Biochemist: The target is a polyketide synthesis cyclase from Streptomyces.

Target sequence: MADRILIVARMAPDNAEKVAALFAASDEQSLPADLGVTRRELFRYQDDLYFHLVEFAGDADRAMAAARIREDFRQLCADLDPLIRPYDPVTWRSPADATATPFYRWTPEEGALRP

Starting antibody Fv: VH: EVQLVESGGGLVQPGGSLRLSCAASGFTFSKFLMNWVRQAPGKGLEWVGEIEGKILSYTTHYAESVKGRFTISRDDSKNSLYLQMNSLKTEDTAVYYCARLLRGYGYNPDSNENKNPWGQGTTVTVSS VL: DIVMTQTPLSLSVTPGQPASISCKSSQSLLGLYSLNYLNWVLQKPGQSPQRLIYEASNRASGVPDRFSGSGSGTDFTLKISRVEAEDVGVYYCMQNLEQVTFGQGTKLEIK

Predicted starting complex, target first:
């Protein structure tokens, strides 16, 4: 069962090209394959919204747990952090606060699901 | 092992120019943002500026006190970082360090990445 | 710019006693990916700076375990459980979330 995470954050529009360059460089290496990433899409909206949709072949929570101890993932995060900031810095405590909560999913194969 | 060695310091008169070099080894130089930091006699550490690595197109940023007078560059084929200092002032008198000031990267189990990210420094004296 | 404020600026400690240095940042240093971009740097007399702590609480290679860092967000602390003569120098907190800034430094002396 494919699994997805949607990350919501803030990003100045001028940072989009830099963020894309960082992911392009990282995505050419072993990290996405080792985590089972099957799709990555980045979106910006208006002046400061950032959306990151990432899809995994397997369990997203297991993939993210494995990622957190990898040096290549930690370096990517450190490179991104100056460019992408918490959506609400007042309530920000952890990466889980950036993850949107799914509440409905439909595909022709699976039908309607309430996560 | 990570090593950074600065050179090119010396005595120069106000309004003069000087170029500092930093030779790097022990890491893939082109991947990393590099910094210049200085310390005036008897004072604390002051960030001078930075230059991004290849992925971020070598973008530079400078402290306001040096903006327009100093230029940071690098040559990845020579593992070298440079600081061109023009229109020097007496307040630029300091020991200048090059440094790799990593974000979240320094706990590498191999420990070579955890060696001191600072060079030994090179002294610039701006005096009549 | 992120302003880093250290207290105290000077500390005189009897050998074997603990020491504690506080650092506050003008903005949160906690990144989207749960890293605290706070470092502690020691400059011993006549030497270049050396890294002690990164990511608020991780000791750099070769740093004795009597040094410990704690804190998150805007409030950080460096503790030395038992001060030794070799610990003399100036301690700086440093943020590297964005363009680097340093605290004013805390001079540690043995008394």
């Amino acid at each position: 069962m494919a699994d997805r995470i949607l990350i919501v954050a803030r990003m100045a529009p001028d940072n989009a090209e830099k963020v894309a360059a960082l992911f392009a460089a990282s995505d050419e290496q072993s990290l996405p394959a080792d985590l089972g990433v099957t799709r990555r899409e980045l979106f910006r909206y208006q002046d400061d919204l950032y959306f990151h949709l990432v899809e995994f072949a397997g369990d997203a929570d297991r993939a993210m747990a494995a990622a957190r101890i990898r040096e290549d993932f930690r370096q990517l995060c450190a490179d991104l952090d100056p460019l992408i900031r918490p959506y609400d810095p007042v309530t920000w405590r952890s990466p889980a606060d950036a993850t949107a909560t799914p509440f409905y999913r439909w595909t022709p194969e699976e039908g309607a699901l309430r996560p | 092992e990570v090593q950074l060695v600065e050179s090119g310091g010396g005595l120069v008169q106000p309004g003069g120019s000087l170029r500092l070099s930093c030779a790097a080894s022990g890491f893939t130089f082109s991947k990393f943002l590099m910094n210049w930091v200085r310390q005036a006699p008897g004072k604390g550490l002051e960030w001078v500026g930075e230059i991004e690595g290849k992925i971020l197109s070598y973008t530079t940023h400078y402290a306001e006190s040096v903006k327009g007078r100093f230029t940071i560059s690098r040559d990845d084929s020579k593992n070298s970082l440079y600081l061109q200092m023009n229109s020097l002032k007496t307040e630029d008198t300091a020991v200048y360090y090059c440094a790799r000031l990593l974000r979240g990267y320094g706990y590498n189990p191999d420990s070579n990445e955890n060696k001191n990210p600072w060079g030994q420094g090179t002294t610039v004296t701006v005096s009549s | 710019d992120i302003v880093m404020t250290q207290t105290p600026l000077s500390l005189s400690v009897t050998p074997g006693q603990p020491a504690s240095i506080s650092c506050k940042s003008s903005q949160s240093l906690l990144g989207l990916y749960s890293l605290n971009y706070l470092n502690w740097v020691l400059q011993k007399p006549g030497q270049s700076p050396q890294r002690l702590i990164y990511e608020a609480s991780n000791r750099a290679s070769g740093v004795p375990d009597r040094f410990s860092g704690s804190g998150s967000g805007t409030d950080f602390t460096l503790k030395i459980s038992r001060v030794e003569a070799e610990d003399v120098g100036v301690y700086y907190c440093m943020q590297n979330l964005e363009q680097v800034t340093f605290g004013q430094g805390t001079k540690l002396e043995i008394k």

Nothing here is measured; all structures and effects on binding are computed predictions.

Numbering each chain sequentially, VL Ser34 in CDR-L1 rests against target Pro95. Is VL S34G neutral for binding?

Structural biologist: No, it's predicted to be beneficial. Glycine only grazes Pro95, so contacts don't explain the gain, though a freer backbone might. This becomes the best design so far, the base and benchmark for further mutations.

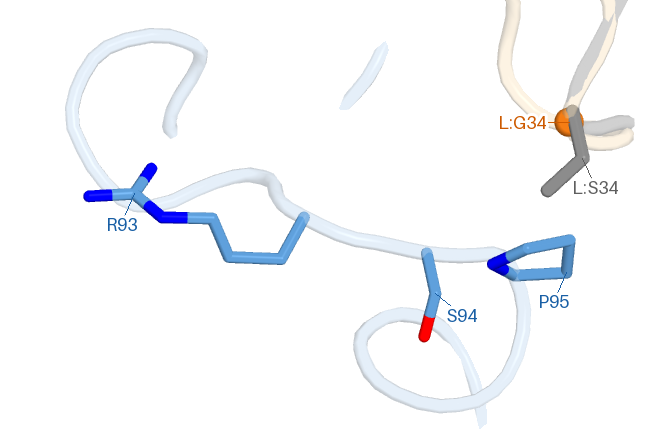
VL S34G beside target Arg93, Ser94 and Pro95, with the old residue gray, the new orange and the target blue. Dashes in these pictures mark polar contacts in a single prediction; the text follows the consensus of the predictions, so the two can differ.

Biochemist: VH Gly106 brushes target Glu71 and Arg74, VL Glu98 forms a salt bridge with target Arg85, and VL Gln99 has no lasting contact. Does binding survive VH G106P with VL E98R/Q99G intact?

Structural biologist: Yes, intact in the prediction. The proline meets Glu71, while the salt bridge disappears, as does VL Gly31's backbone hydrogen bond to target Trp92. Neither seems essential, although gains could mask losses. These mutations aren't kept.

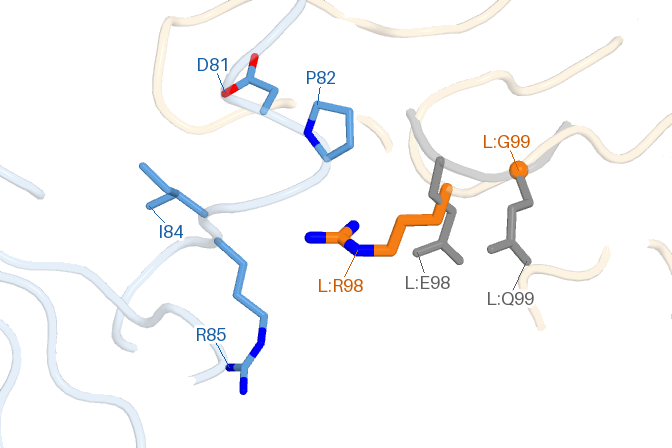
VL E98R/Q99G with target Asp81, Pro82, Ile84 and Arg85.

Biochemist: VL Tyr33 lies against Cys77 and Leu80 on a target helix. Does VL Y33F reduce binding?

Structural biologist: No, predicted binding holds. Phenylalanine keeps those contacts, adds target Asp81 and Ile84, and makes a backbone hydrogen bond to Asp81. The hydroxyl looks dispensable, but with no clear gain, tyrosine stays.

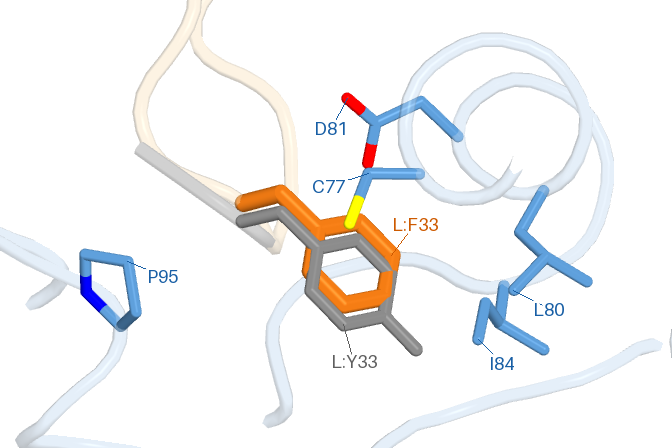
VL Y33F among target Cys77, Leu80, Asp81 and Ile84.

Biochemist: Now VL Y33F comes with VH Y107R/N108S in CDR-H3, where Tyr107 has no stable contact and Asn108 skims target Glu71. Stronger or weaker?

Structural biologist: Neither; the predictions are about equal, so the set is dropped. Phenylalanine behaves as before, and serine still skims Glu71. The arginine approaches target Arg74, but those like charges carry no evident net cost here.

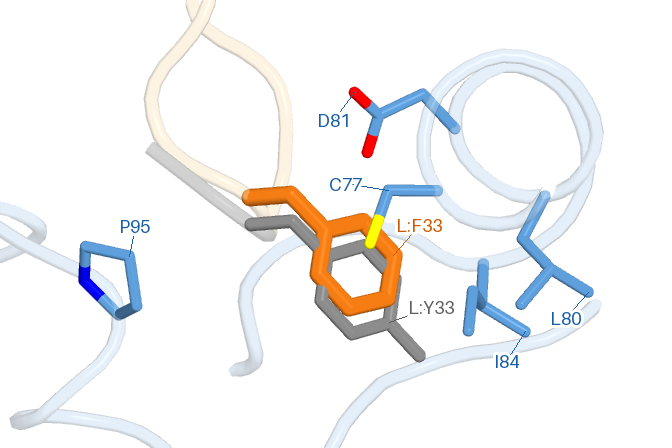
VL Y33F in the combined design, with target Cys77, Leu80, Asp81 and Ile84.

Biochemist: VL Leu32 nestles against target Ala9, Ile84 and Trp92, its backbone hydrogen-bonding to Asp81. Is VL L32R a neutral change?

Structural biologist: No, it's predicted to be severely detrimental, and no reliable pose emerges. That hydrophobic patch probably suits leucine and offers little to compensate for burying a charge.

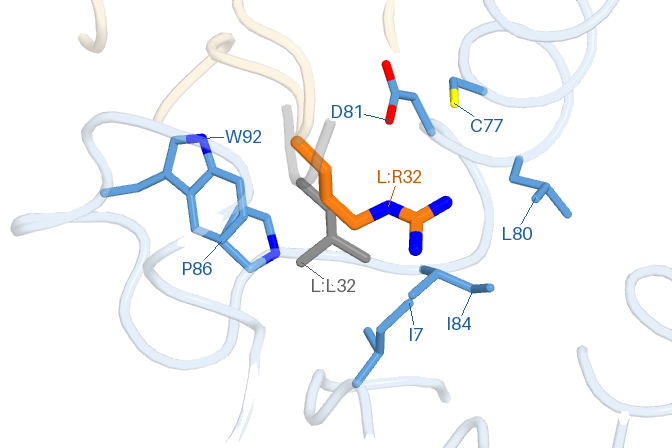
VL L32R with target Ile7, Asp81, Ile84 and Trp92.

Biochemist: VL Tyr37 contacts target Ala78 and Asp81 and hydrogen-bonds to the latter. Does binding survive VL Y37A intact?

Structural biologist: No, it's expected to weaken. Alanine makes no lasting contact, and VL Tyr33 loses target Leu80, though VL Leu35 picks up target Arg74. Tyrosine likely matters because its ring spans the gap and presents a hydroxyl to the carboxylate.

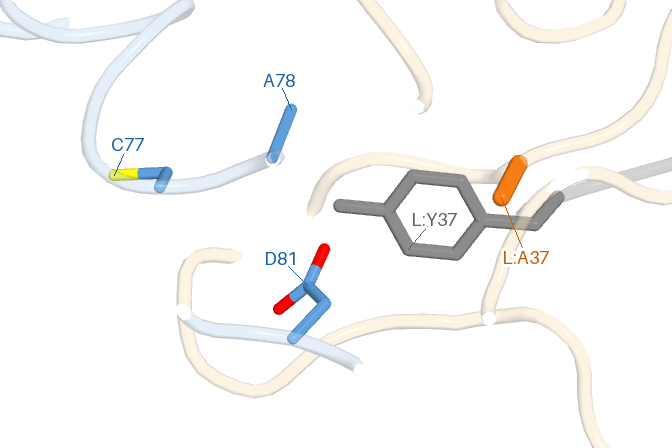
VL Y37A opposite target Cys77, Ala78 and Asp81.

Biochemist: VH Tyr105 grazes target Arg74, VH Tyr107 has no regular partner, and VL Gly34 brushes target Pro95. Does VH Y105H/Y107R with VL G34S reduce binding?

Structural biologist: Yes, it reduces predicted binding, and the pose is uncertain. Restoring serine undoes the earlier gain, which may account for the drop, but the VH mutations could contribute.

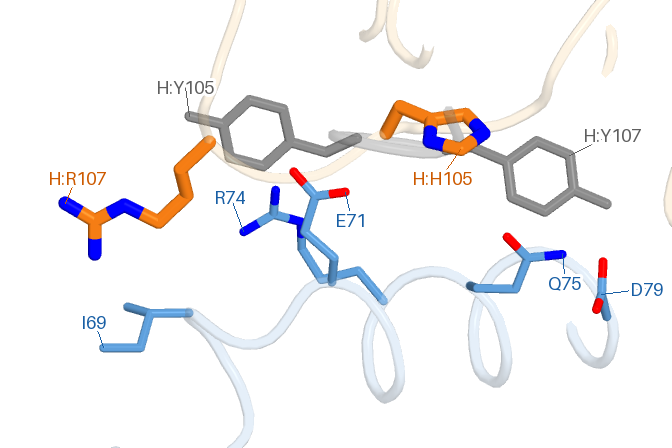
VH Y105H/Y107R overlaid on the earlier design's pose, near target Ile69, Glu71 and Arg74.

Biochemist: VL Gly31 hydrogen-bonds through its backbone to target Trp92. Which describes binding with VL G31L, stronger or weaker?

Structural biologist: Much weaker, by prediction, with no dependable pose. An earlier design loses that bond without a net penalty, so I suspect leucine crowds the site or disfavors a turn that glycine allows.

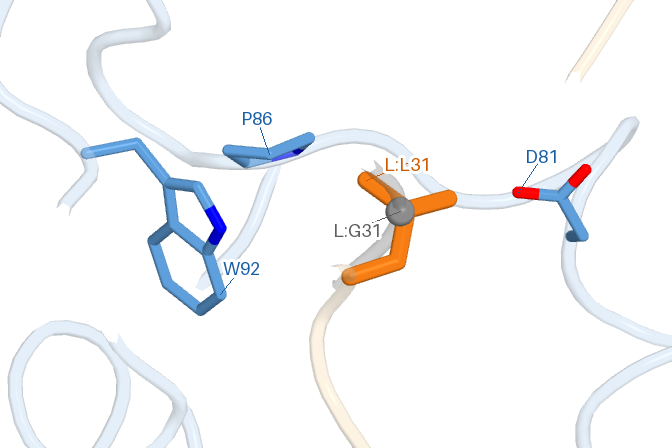
VL G31L near target Asp81, Pro86 and Trp92.

Biochemist: In CDR-H2, VH Leu56 leans on target Lys18 and Leu22, while VH Thr59 has no consistent contact. VL Gly34 skims target Pro95. Is VH L56K/T59D with VL G34R neutral?

Structural biologist: No, it's computed to be highly detrimental, and the binder can't be placed reliably. Lysine beside Lys18 could replace hydrophobic contact with repulsion, but this design doesn't isolate it.

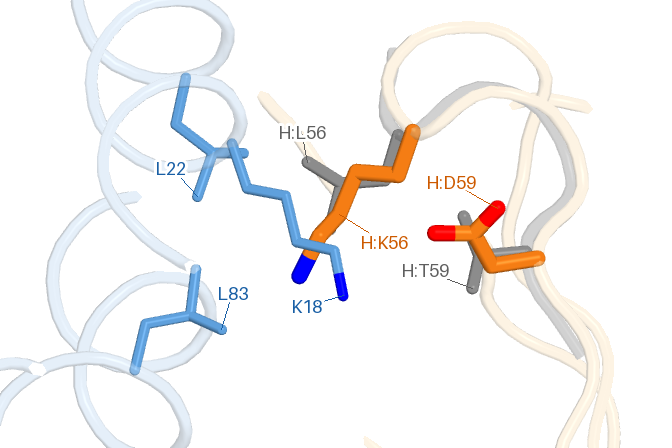
VH L56K/T59D overlaid on the earlier design's pose, with target Lys18, Leu22 and Leu83.

Biochemist: VH Arg103 lies across target Ala78 and Pro82, and VH Asn108 just reaches target Glu71. Does binding come through VH R103D/N108R intact?

Structural biologist: No, predicted binding weakens sharply, leaving no trustworthy pose. Aspartate may be too short to cover that surface and unwelcome near target Asp79, though the new arginine could also be responsible.

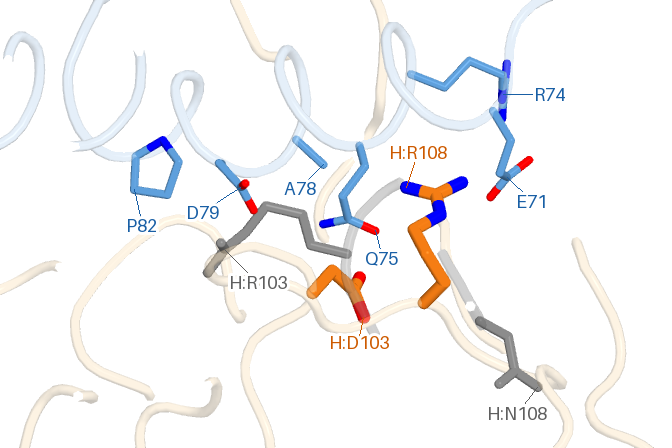
VH R103D/N108R with target Glu71, Ala78, Asp79 and Pro82.

Biochemist: VH Leu56 touches target Lys18 and Leu22, VH Tyr107 lacks a steady partner, and VL Leu97 in CDR-L3 meets target Asp81 and Arg85. Does VH L56Y/Y107S with VL L97I reduce binding?

Structural biologist: Yes, greatly, in the prediction. A bulkier ring or altered branching might spoil the fit at either leucine site, but without a credible pose or separate mutations, the cause stays open.

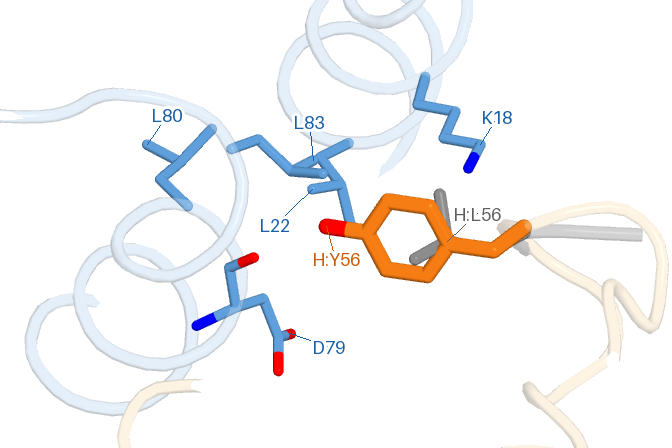
VH L56Y overlaid on the earlier design's pose, with target Lys18, Leu22 and Leu83.

Biochemist: VH L56E alone replaces that leucine against target Lys18 and Leu22. Is binding stronger or weaker?

Structural biologist: Far weaker, as modelled, with no settled pose. Glutamate could in principle pair with Lys18, yet hydrophobic contact with Leu22 and the lysine's carbon chain apparently matters more. That also fits the lysine and tyrosine designs, if shape counts too.

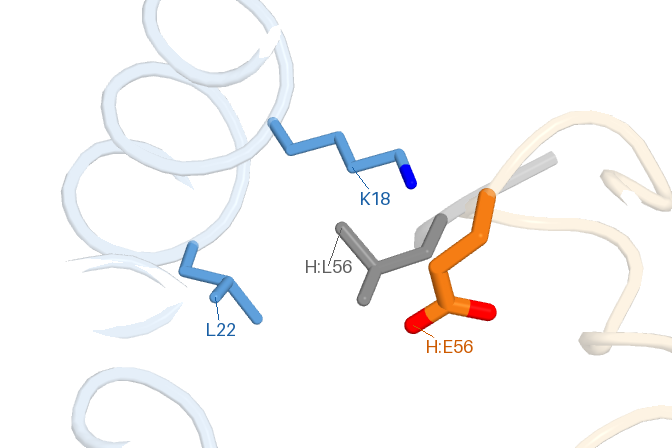
VH L56E beside target Lys18 and Leu22.

Biochemist: Take VH Y107N with VL L97D. The tyrosine has no persistent contact, and the leucine sits on target Asp81 and Arg85. Is the pair neutral?

Structural biologist: No, it's predicted to be very detrimental, and the pose is unresolved. Aspartate plausibly sacrifices packing and repels Asp81, although its effect isn't separated from the asparagine's.

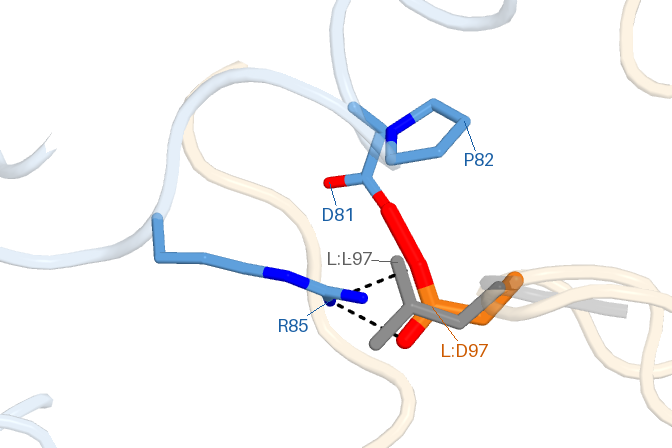
VL L97D with target Asp81, Pro82 and Arg85.

Biochemist: VH Gly104 grazes target Ala78, VL Tyr33 contacts target Cys77 and Leu80, and VL Glu98 pairs with target Arg85. Does binding survive VH G104V with VL Y33F/E98Y?

Structural biologist: Yes, and it's predicted to improve, making this the best design so far. Valine covers target Arg74, Gln75 and Ala78, phenylalanine adds Asp81, and the new tyrosine trades the salt bridge for contact with Pro82. VH Tyr107 now hydrogen-bonds to target Glu71 and the Ile69 backbone, while VL Gly31 loses its bond to target Trp92. Since Y33F alone is neutral, added packing from the other mutations is the likelier cause.

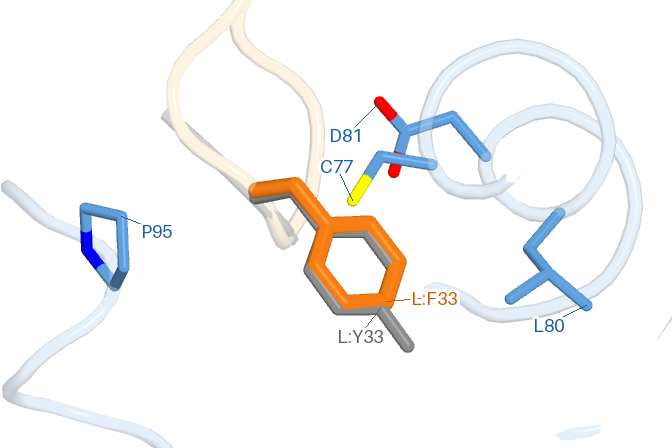
VL Y33F with target Cys77, Leu80, Asp81 and Pro95.

Biochemist: VH Ile55 touches target Ala21, Leu22 and Ala25, VH Gly106 brushes target Glu71, and VH Tyr107 engages target Ile69 and Glu71. Does VH I55L/G106E/Y107F reduce binding?

Structural biologist: No, computed binding holds, though the set isn't kept. Leucine preserves isoleucine's contacts, glutamate lies against Glu71 despite their like charges, and phenylalanine loses the hydrogen bond to Ile69 but touches target Arg74. Small gains and losses may cancel.

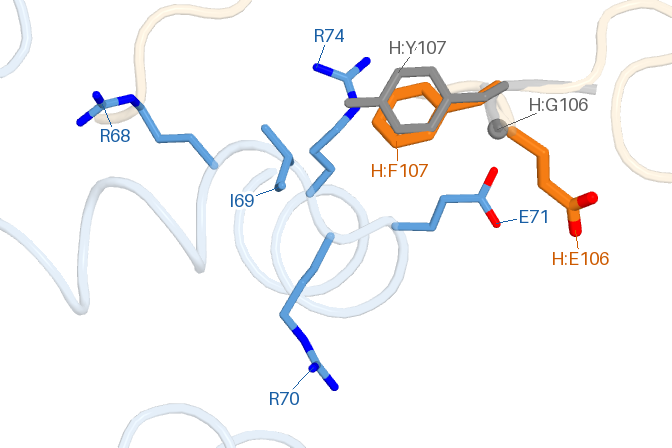
VH G106E/Y107F near target Ile69, Glu71 and Arg74.

Biochemist: VH Ile55 still sits on target Ala21, Leu22 and Ala25, and VL Leu30 rests on target Trp92. With VH I55Q and VL L30M, stronger or weaker?

Structural biologist: Stronger, by prediction, so this is now the best design so far. Glutamine keeps only Leu22, and methionine makes a backbone hydrogen bond to Trp92. VH Thr59 gains a hydrogen bond to target Lys18, while VL Leu35 loses target Ala78. The new bonds may outweigh the lost packing, but neither mutation can be credited alone.

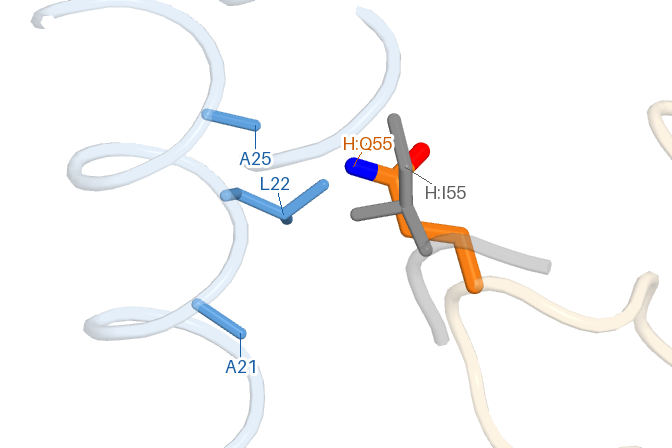
VH I55Q beside target Ala21, Leu22 and Ala25.

Biochemist: VH Tyr107 now contacts target Ile69, Glu71 and Arg74. VL Ser28 skims target Trp92, and VL Gly31 skims target Asp81 and Trp92. Is VH Y107N with VL S28R/G31N neutral?

Structural biologist: No, it's predicted to be strongly detrimental. VH Asn107 scarcely reaches Glu71. VL Arg28 bonds to target Arg93's backbone but brings like charges together. VL Asn31 bonds to Asp81, while VL Leu32 loses its own bond there. CDR-H3 gains hydrogen bonds but sheds packing on target Ala78 and Pro82. The new polar contacts apparently can't replace the lost fit.

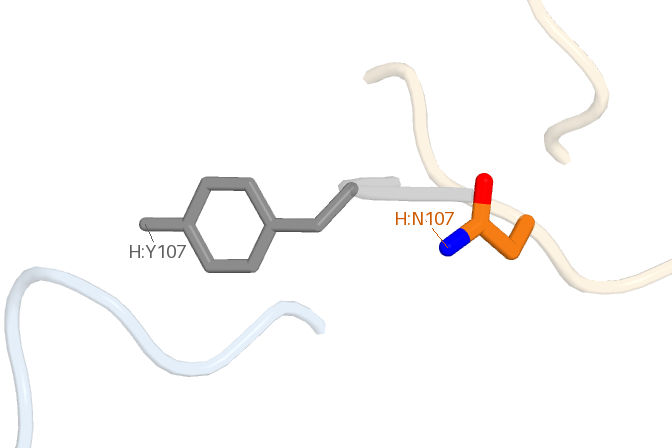
VH Y107N, with the old binder laid onto the new pose and no target residue close enough to draw.

Biochemist: Which design is best overall?

Structural biologist: The one carrying VH I55Q/G104V and VL L30M/Y33F/S34G/E98Y. It's predicted to bind far better than the start, with a confidently modelled interface.

Its sequence: VH: EVQLVESGGGLVQPGGSLRLSCAASGFTFSKFLMNWVRQAPGKGLEWVGEIEGKQLSYTTHYAESVKGRFTISRDDSKNSLYLQMNSLKTEDTAVYYCARLLRVYGYNPDSNENKNPWGQGTTVTVSS VL: DIVMTQTPLSLSVTPGQPASISCKSSQSLMGLFGLNYLNWVLQKPGQSPQRLIYEASNRASGVPDRFSGSGSGTDFTLKISRVEAEDVGVYYCMQNLYQVTFGQGTKLEIK

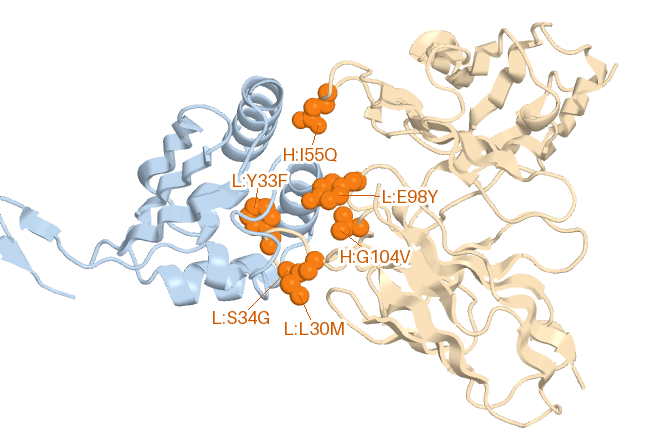
The final complex, with the target pale blue, the binder pale orange and side chains that differ from the start as orange spheres.

Biochemist: What does this target want from a binder?

Structural biologist: The predictions favor leucines at VL 32, against target Ala9, Ile84 and Trp92, and at VH 56, against target Lys18 and Leu22. Around target Asp81, they favor VL Tyr37's hydrogen bond, an aromatic ring at VL 33 and probably VL Leu97, with glycines at VL 31 and 34.

Evidence from combined mutations supports covering the target helix from Glu71 to Pro82 with VH Arg103, VH Val104 and aromatics at VH 107 and VL 98. It also supports VH Gln55 together with VL Met30.

Avoid charge at the two key leucine sites, bulk at VL 31 and trimming VL Tyr37. The salt bridge to target Arg85 appears expendable, and extra hydrogen bonds alone don't guarantee better predicted binding.